A minibinder against a DUF3793 family protein from Bacillota

The binder covers a patch of this DUF3793 protein made up of a short strand, several loops and parts of nearby helices, with aromatic side chains set among polar and charged ones. The structures are model-generated, and all binding effects are predicted from them rather than measured.

Target: MSKKRFESLLANYCAPALKQCKYANMFHLPKNDNSIKILIQQYNQQLNSKGIFLILIEQEFQYTIYVYNSKLKDYISSNAVQNFLKSYHYPNTFELCIQELKKRLNTNNFPHEIGVFLGYPLDDVIGFIEHKPFYLVGDWKVYQNVNEAQKQFDLFKQTKEKMLNQIHLGYELAQII

Starting binder, 70 residues: NEDEEKEEFIEKAVEELVEKYGLDESEKKRLEILLRNTLKMIEAERFGFGEEAVDQAADIAEEFAESLKK

Here is the predicted structure of the unmutated complex.
Amino acid sequence: MSKKRFESLLANYCAPALKQCKYANMFHLPKNDNSIKILIQQYNQQLNSKGIFLILIEQEFQYTIYVYNSKLKDYISSNAVQNFLKSYHYPNTFELCIQELKKRLNTNNFPHEIGVFLGYPLDDVIGFIEHKPFYLVGDWKVYQNVNEAQKQFDLFKQTKEKMLNQIHLGYELAQII
Amino acid sequence: NEDEEKEEFIEKAVEELVEKYGLDESEKKRLEILLRNTLKMIEAERFGFGEEAVDQAADIAEEFAESLKK
């Protein structure tokens, strides 16, 4: 996979996380090119100093690329989110929580608590798990604070469109972030 | 219902990509497995089946089918 192709994928799926207006994004790729492992290493070397972190999760038939920024750790470490994750038997530290998430993503049972690792509002994650009525669907199903969620979804869309345009104009991802 | 819509999407997407890229039976089977697993991940990520899950899963499935041509 080329560097330009990988940067286009990051812009298409992860622009909000890369611009730090969302805590994290993820996307999936077919397991057809081992060069993704090297690309993840190279982009971590470039981007970790900017507070952007890339994790490769290797599954049976696909790769999952999980991109988060430094703001996610504070969210995951908050009392409300920690109490929620403890009820799902996650460990106490952010780093161990990420390792546990990777293990759970490799199961036949998809973890519904994953929404907090994408930075979704905790009330919306709980609302989904408890099968509450929802008001809106965007990047996630919204169960509370509809107007704020809509503003966030509009910002995510604008961020993605701008970043994709900059990539198409020939800017490198490191120049844009 | 959602299950019927999901199966209809999978069947149509697989048939279209098999024809477009000339996939054999082994490649078709791998494509179907990939698409089902990818859709499961996106459904959980987005809290359900919907138009954005369909679009994202279709894009990933097409990239896989294209890559088999090398």

The binder meets the target through its second and third helices and the loop between them. Each design makes replacements in the template, the best binder so far, and is compared with it.

The N37Y variant is thought to leave the binder better able to bind. In the second helix, asparagine only grazes the target's F61 and Q62, whereas tyrosine lies against both and reaches Q59. The broader ring probably covers this loop better, although the binder's M41 loses touch with the target's H28 and Q59. N37Y enters the template.

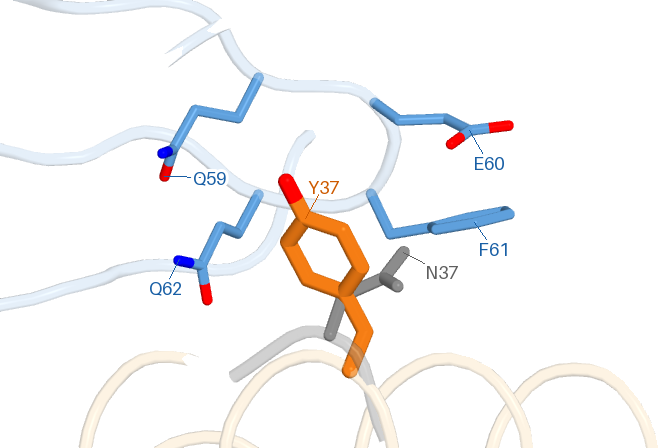
N37Y beside the target's Q59, F61 and Q62, with the old side chain gray, the new one orange and target residues blue. Dashes in these pictures mark polar contacts in a single prediction; some don't hold up in repeat predictions, and the text doesn't count them.

Given E45Q+I60L, the design is expected to fall short of the template in binding. In the second helix, glutamine gives up glutamate's hydrogen bond to the target's H28 and its contact with L118. In the third, leucine adds contacts with the target's L29 and P30. The lost bond is a plausible cause, but this design cannot separate the two replacements.

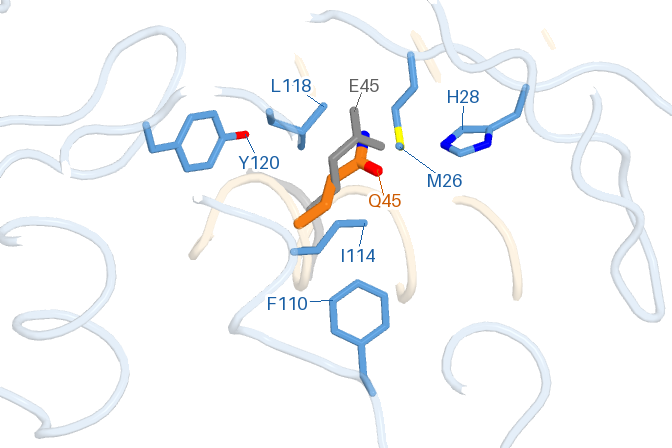
E45Q near the target's M26, H28, F110 and Y120.

With F47W+E52P, the binder is expected to bind far less tightly. In the template, the loop residue F47 sits among the target's Y120, V125, F128, W140 and K141, while the binder's E52 has no lasting contact. The variant cannot be placed reliably on the target. Tryptophan may be too bulky, or proline may disturb the third helix.

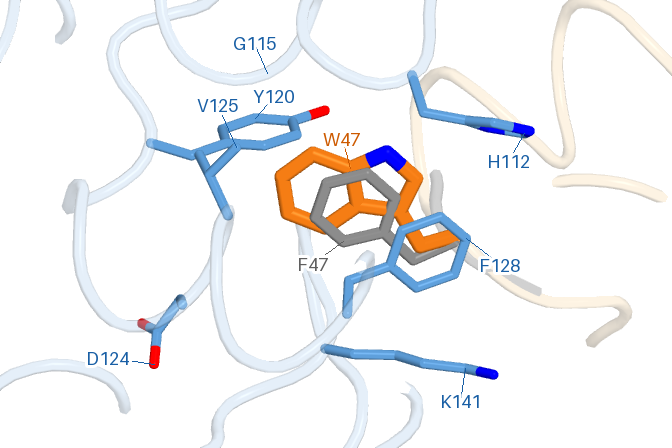
F47W near the target's Y120, V125, F128 and K141.

The F47A variant's affinity is estimated to be far lower than the template's. Again no dependable complex emerges. A methyl group presumably leaves the largely aromatic pocket around the target's Y120, F128 and W140 unfilled.

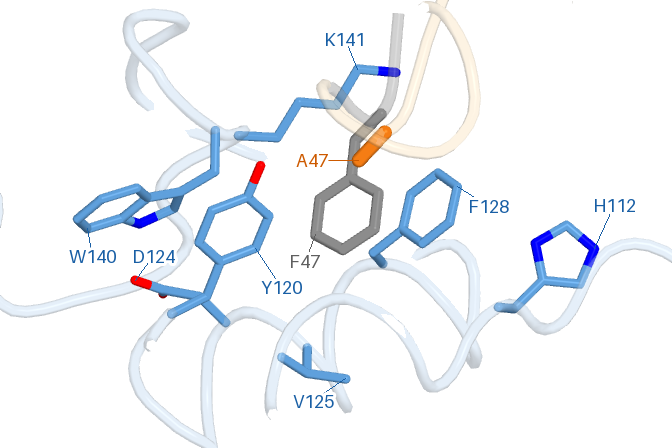
F47A near the target's Y120, F128 and W140.

The predicted takeaway for E45Q alone is that binding deteriorates. Glutamine keeps the backbone hydrogen bond to the target's Y120 but loses the bond to H28 and the contact with F110. The two side chains are nearly the same size, which suggests that the carboxylate is the better partner for the histidine.

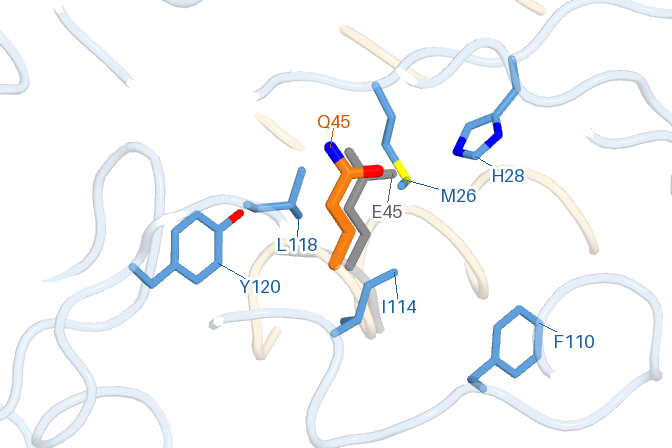
E45Q near the target's H28, F110, L118 and Y120.

F47L is thought to leave the binder less able to bind. Leucine still touches the target's Y120, V125, F128 and W140, but the backbone hydrogen bond moves from the target's K141 to Y143. The binder's Y37, I42 and E45 also lose contacts while others form, so leucine may seat the whole binder less well.

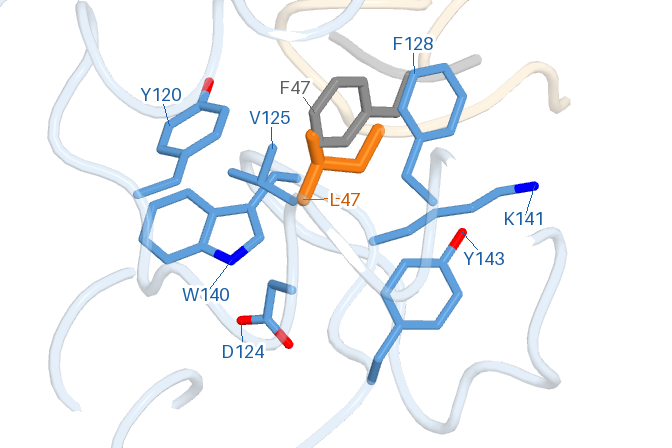
F47L near the target's Y120, F128, K141 and Y143.

Given Y37E, the design is expected to trail the template in binding. Glutamate keeps the contact with the target's F61 but lets go of Q59 and Q62. It probably covers too little of the loop, and its charge may sit poorly near the target's E60.

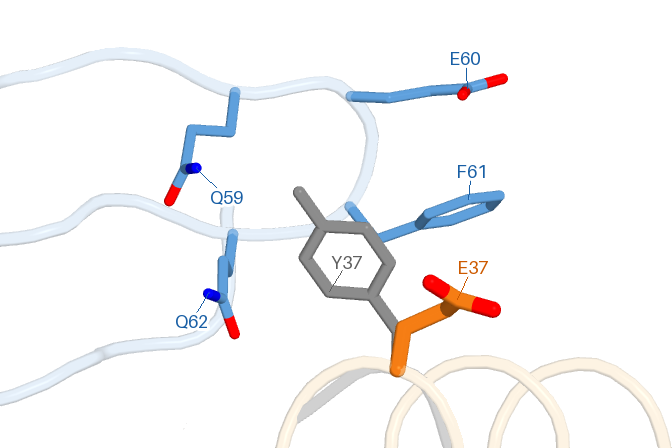
Y37E beside the target's Q59, E60, F61 and Q62.

With F64Y, the binder is expected to bind less tightly. Either ring rests against the target's P30 from the third helix, and the added hydroxyl finds no partner. The binder's E52 also comes close to the target's like-charged D139, but the contacts offer no clear explanation.

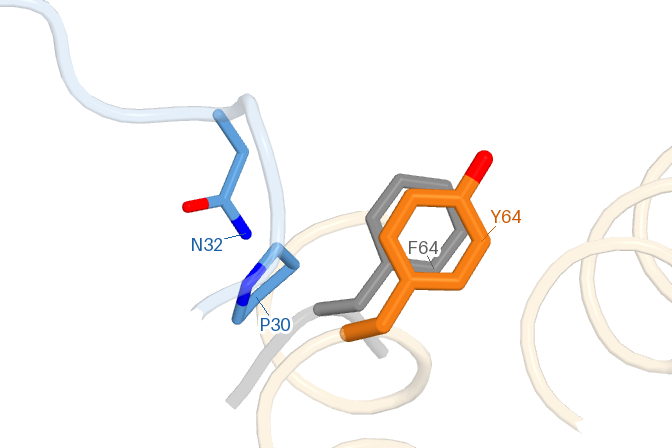
F64Y beside the target's P30 and N32.

The M41R+F47Q variant's affinity is estimated to be higher than the template's. Methionine lay against the target's F110, and arginine only brushes it, along with Q59 and Q62. Glutamine loses the target's V125 and W140 but stays against Y120, F128 and K141, keeps the backbone bond to K141, and adds a side-chain hydrogen bond to that residue's backbone. This polar anchoring may offset the lost ring, though neither replacement is tested alone. Both join the template.

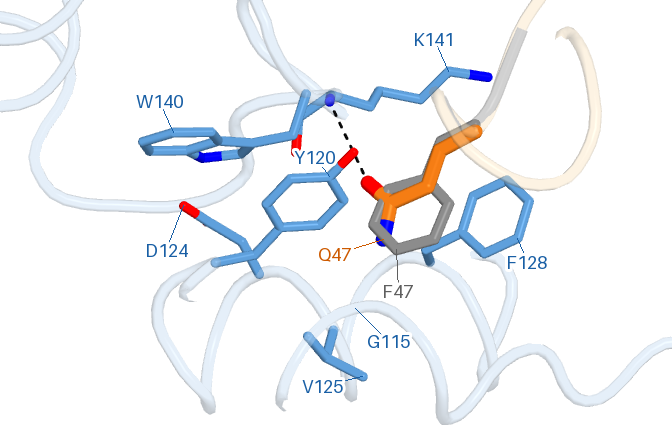
F47Q near the target's Y120, F128, W140 and K141.

The predicted takeaway for T38N is that binding deteriorates sharply. Threonine, in the second helix, hydrogen-bonds to the target's Q62, while asparagine barely reaches Q62 or H28. The binder's Y37 also loses contact with the target's E60. The position of the hydroxyl seems to matter more than polarity alone.

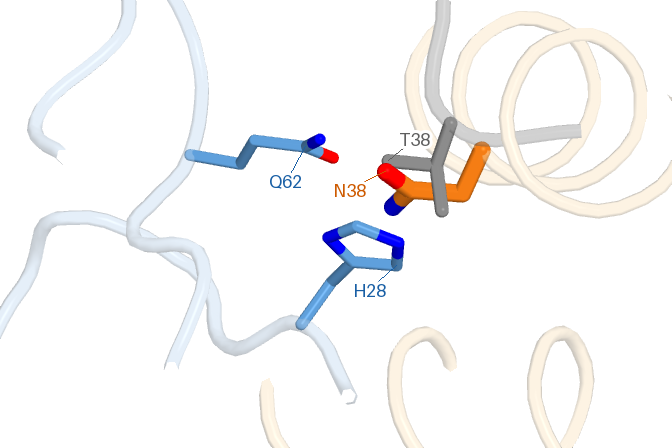
T38N beside the target's H28 and Q62.

Q47V is thought to leave the binder far less able to bind, and the variant has no trustworthy placement. Valine cannot make glutamine's side-chain bond to the backbone of the target's K141. Like alanine, it is probably too short to compensate by filling the pocket.

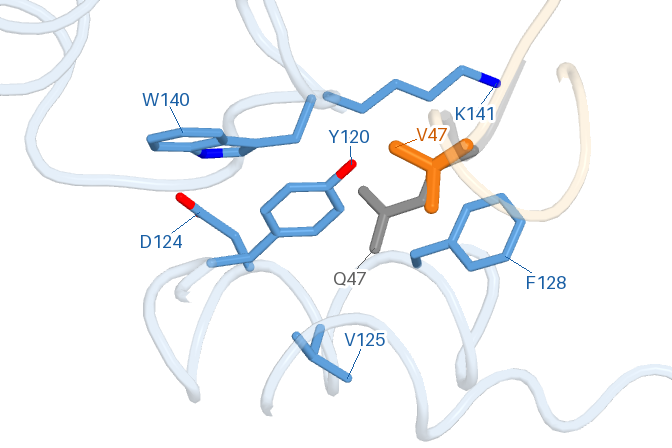
Q47V near the target's Y120, F128 and K141.

Given R46Y, the design is expected to surpass the template in binding. At the end of the second helix, arginine's hydrogen bond to the backbone of the target's G138 gives way to a ring lying against D139. The binder's R30, R41 and E52 gain contacts with the target's F61, F110 and G138 respectively, while its S67 loses a bond to the target's N32. A closer overall fit may be responsible. R46Y is carried forward.

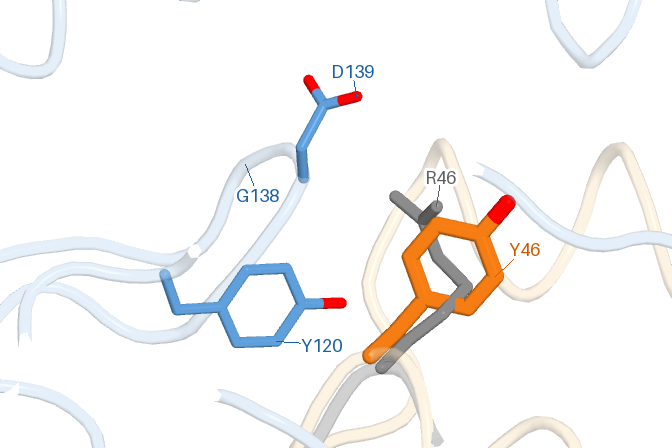
R46Y beside the target's G138 and D139.

With L34D, the binder is expected to bind less tightly. Leucine, in the second helix, rests against the target's F61, which aspartate hardly touches. A short, charged side chain is probably a poor cover for that ring, despite new contacts elsewhere.

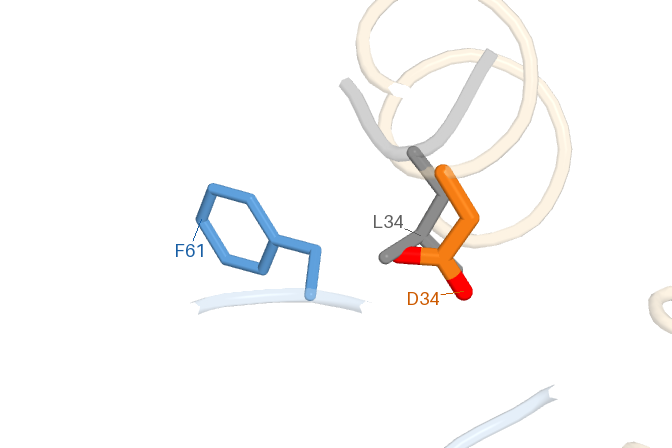
L34D beside the target's F61.

The E2Y+Y37S variant's affinity is estimated to be far lower than the template's, and its complex cannot be modelled with confidence. The template's E2, in the first helix, only skims the target's K141, whereas its Y37 lies along the target's E60, F61 and Q62 and bonds to the E60 backbone. Losing the ring is the likelier cause, but E2Y may contribute.

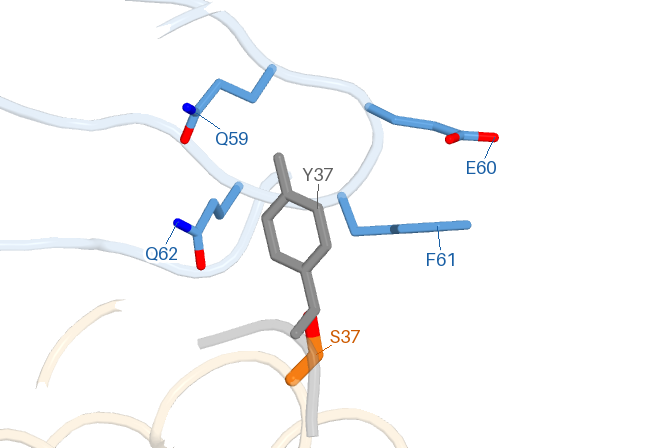
Y37S beside the target's E60, F61 and Q62.

The predicted takeaway for E45R+D59Q is that binding deteriorates severely. Arginine bonds to the backbone of the target's M26 but loses the H28 bond and the F110 contact. In the third helix, glutamine forfeits aspartate's hydrogen bond to the target's Y13. Both replacements remove a carboxylate that had a partner, so either could be responsible.

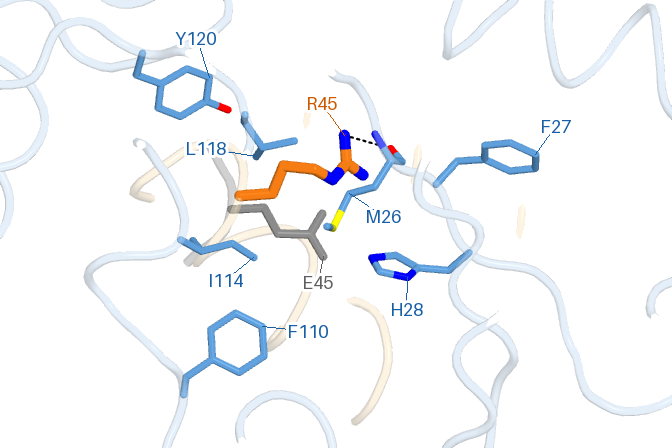
E45R near the target's M26, H28, F110 and Y120.

A44I is thought to leave the binder better able to bind. Alanine, in the second helix, touches only the target's F110, and isoleucine extends to H112. The binder's Y46 also gains a backbone-to-backbone bond with the target's K141, and its Q47 bonds to the backbone of the target's D124. The larger hydrophobic group probably fills spare room and steadies the nearby loop. A44I enters the template.

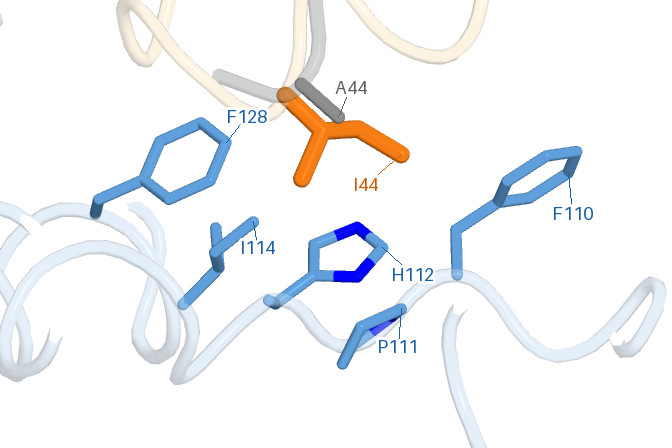
A44I beside the target's F110 and H112.

Given I42F+E52M, the design is expected to fall far short of the template in binding. Phenylalanine touches the target's H28, as isoleucine did. Methionine trades contact with the target's G138 for D139 and removes the like-charge pairing there. However, the binder's R30 and L34 leave the target's F61, and its E2 loses a salt bridge to the target's K141. The larger ring may shift the second helix, but the pair is not separated.

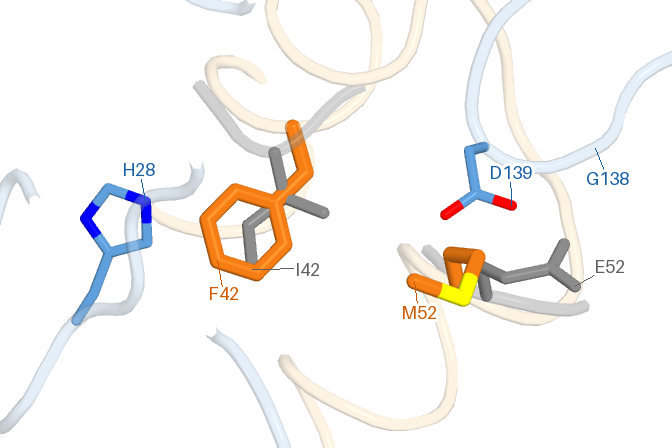
I42F+E52M near the target's H28, G138 and D139.

The best design overall carries N37Y+M41R+A44I+R46Y+F47Q. It is predicted to bind far better than the starting binder, and its interface is modelled with confidence.

Final binder: NEDEEKEEFIEKAVEELVEKYGLDESEKKRLEILLRYTLKRIEIEYQGFGEEAVDQAADIAEEFAESLKK

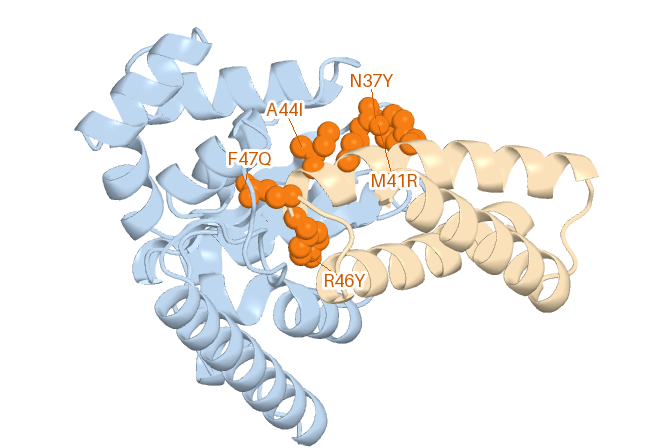
The final complex, with the target pale blue, the binder pale orange and side chains that differ from the start as orange spheres.

The predictions favor a second helix that covers the target's Q59 to Q62 loop with leucine at binder position 34 and tyrosine at 37, and bonds to it through threonine at 38. Further along, they favor isoleucine at 44 against the target's F110 and H112, glutamate at 45 for the target's H28, and tyrosine at 46 against the target's D139. Binder position 47 appears to need a side chain that reaches well into the pocket by the target's Y120 and F128 while keeping the backbone bond to K141. Phenylalanine serves, and glutamine is favored in combination with arginine at 41.

The predictions argue against alanine, valine or leucine at binder position 47, acids at 34 or 37, asparagine at 38, removing the carboxylate at 45, and tyrosine in place of phenylalanine at 64. The binder's I42, E52, D59 and I60 change only in paired designs, so keeping them is the cautious choice, though their individual roles remain open.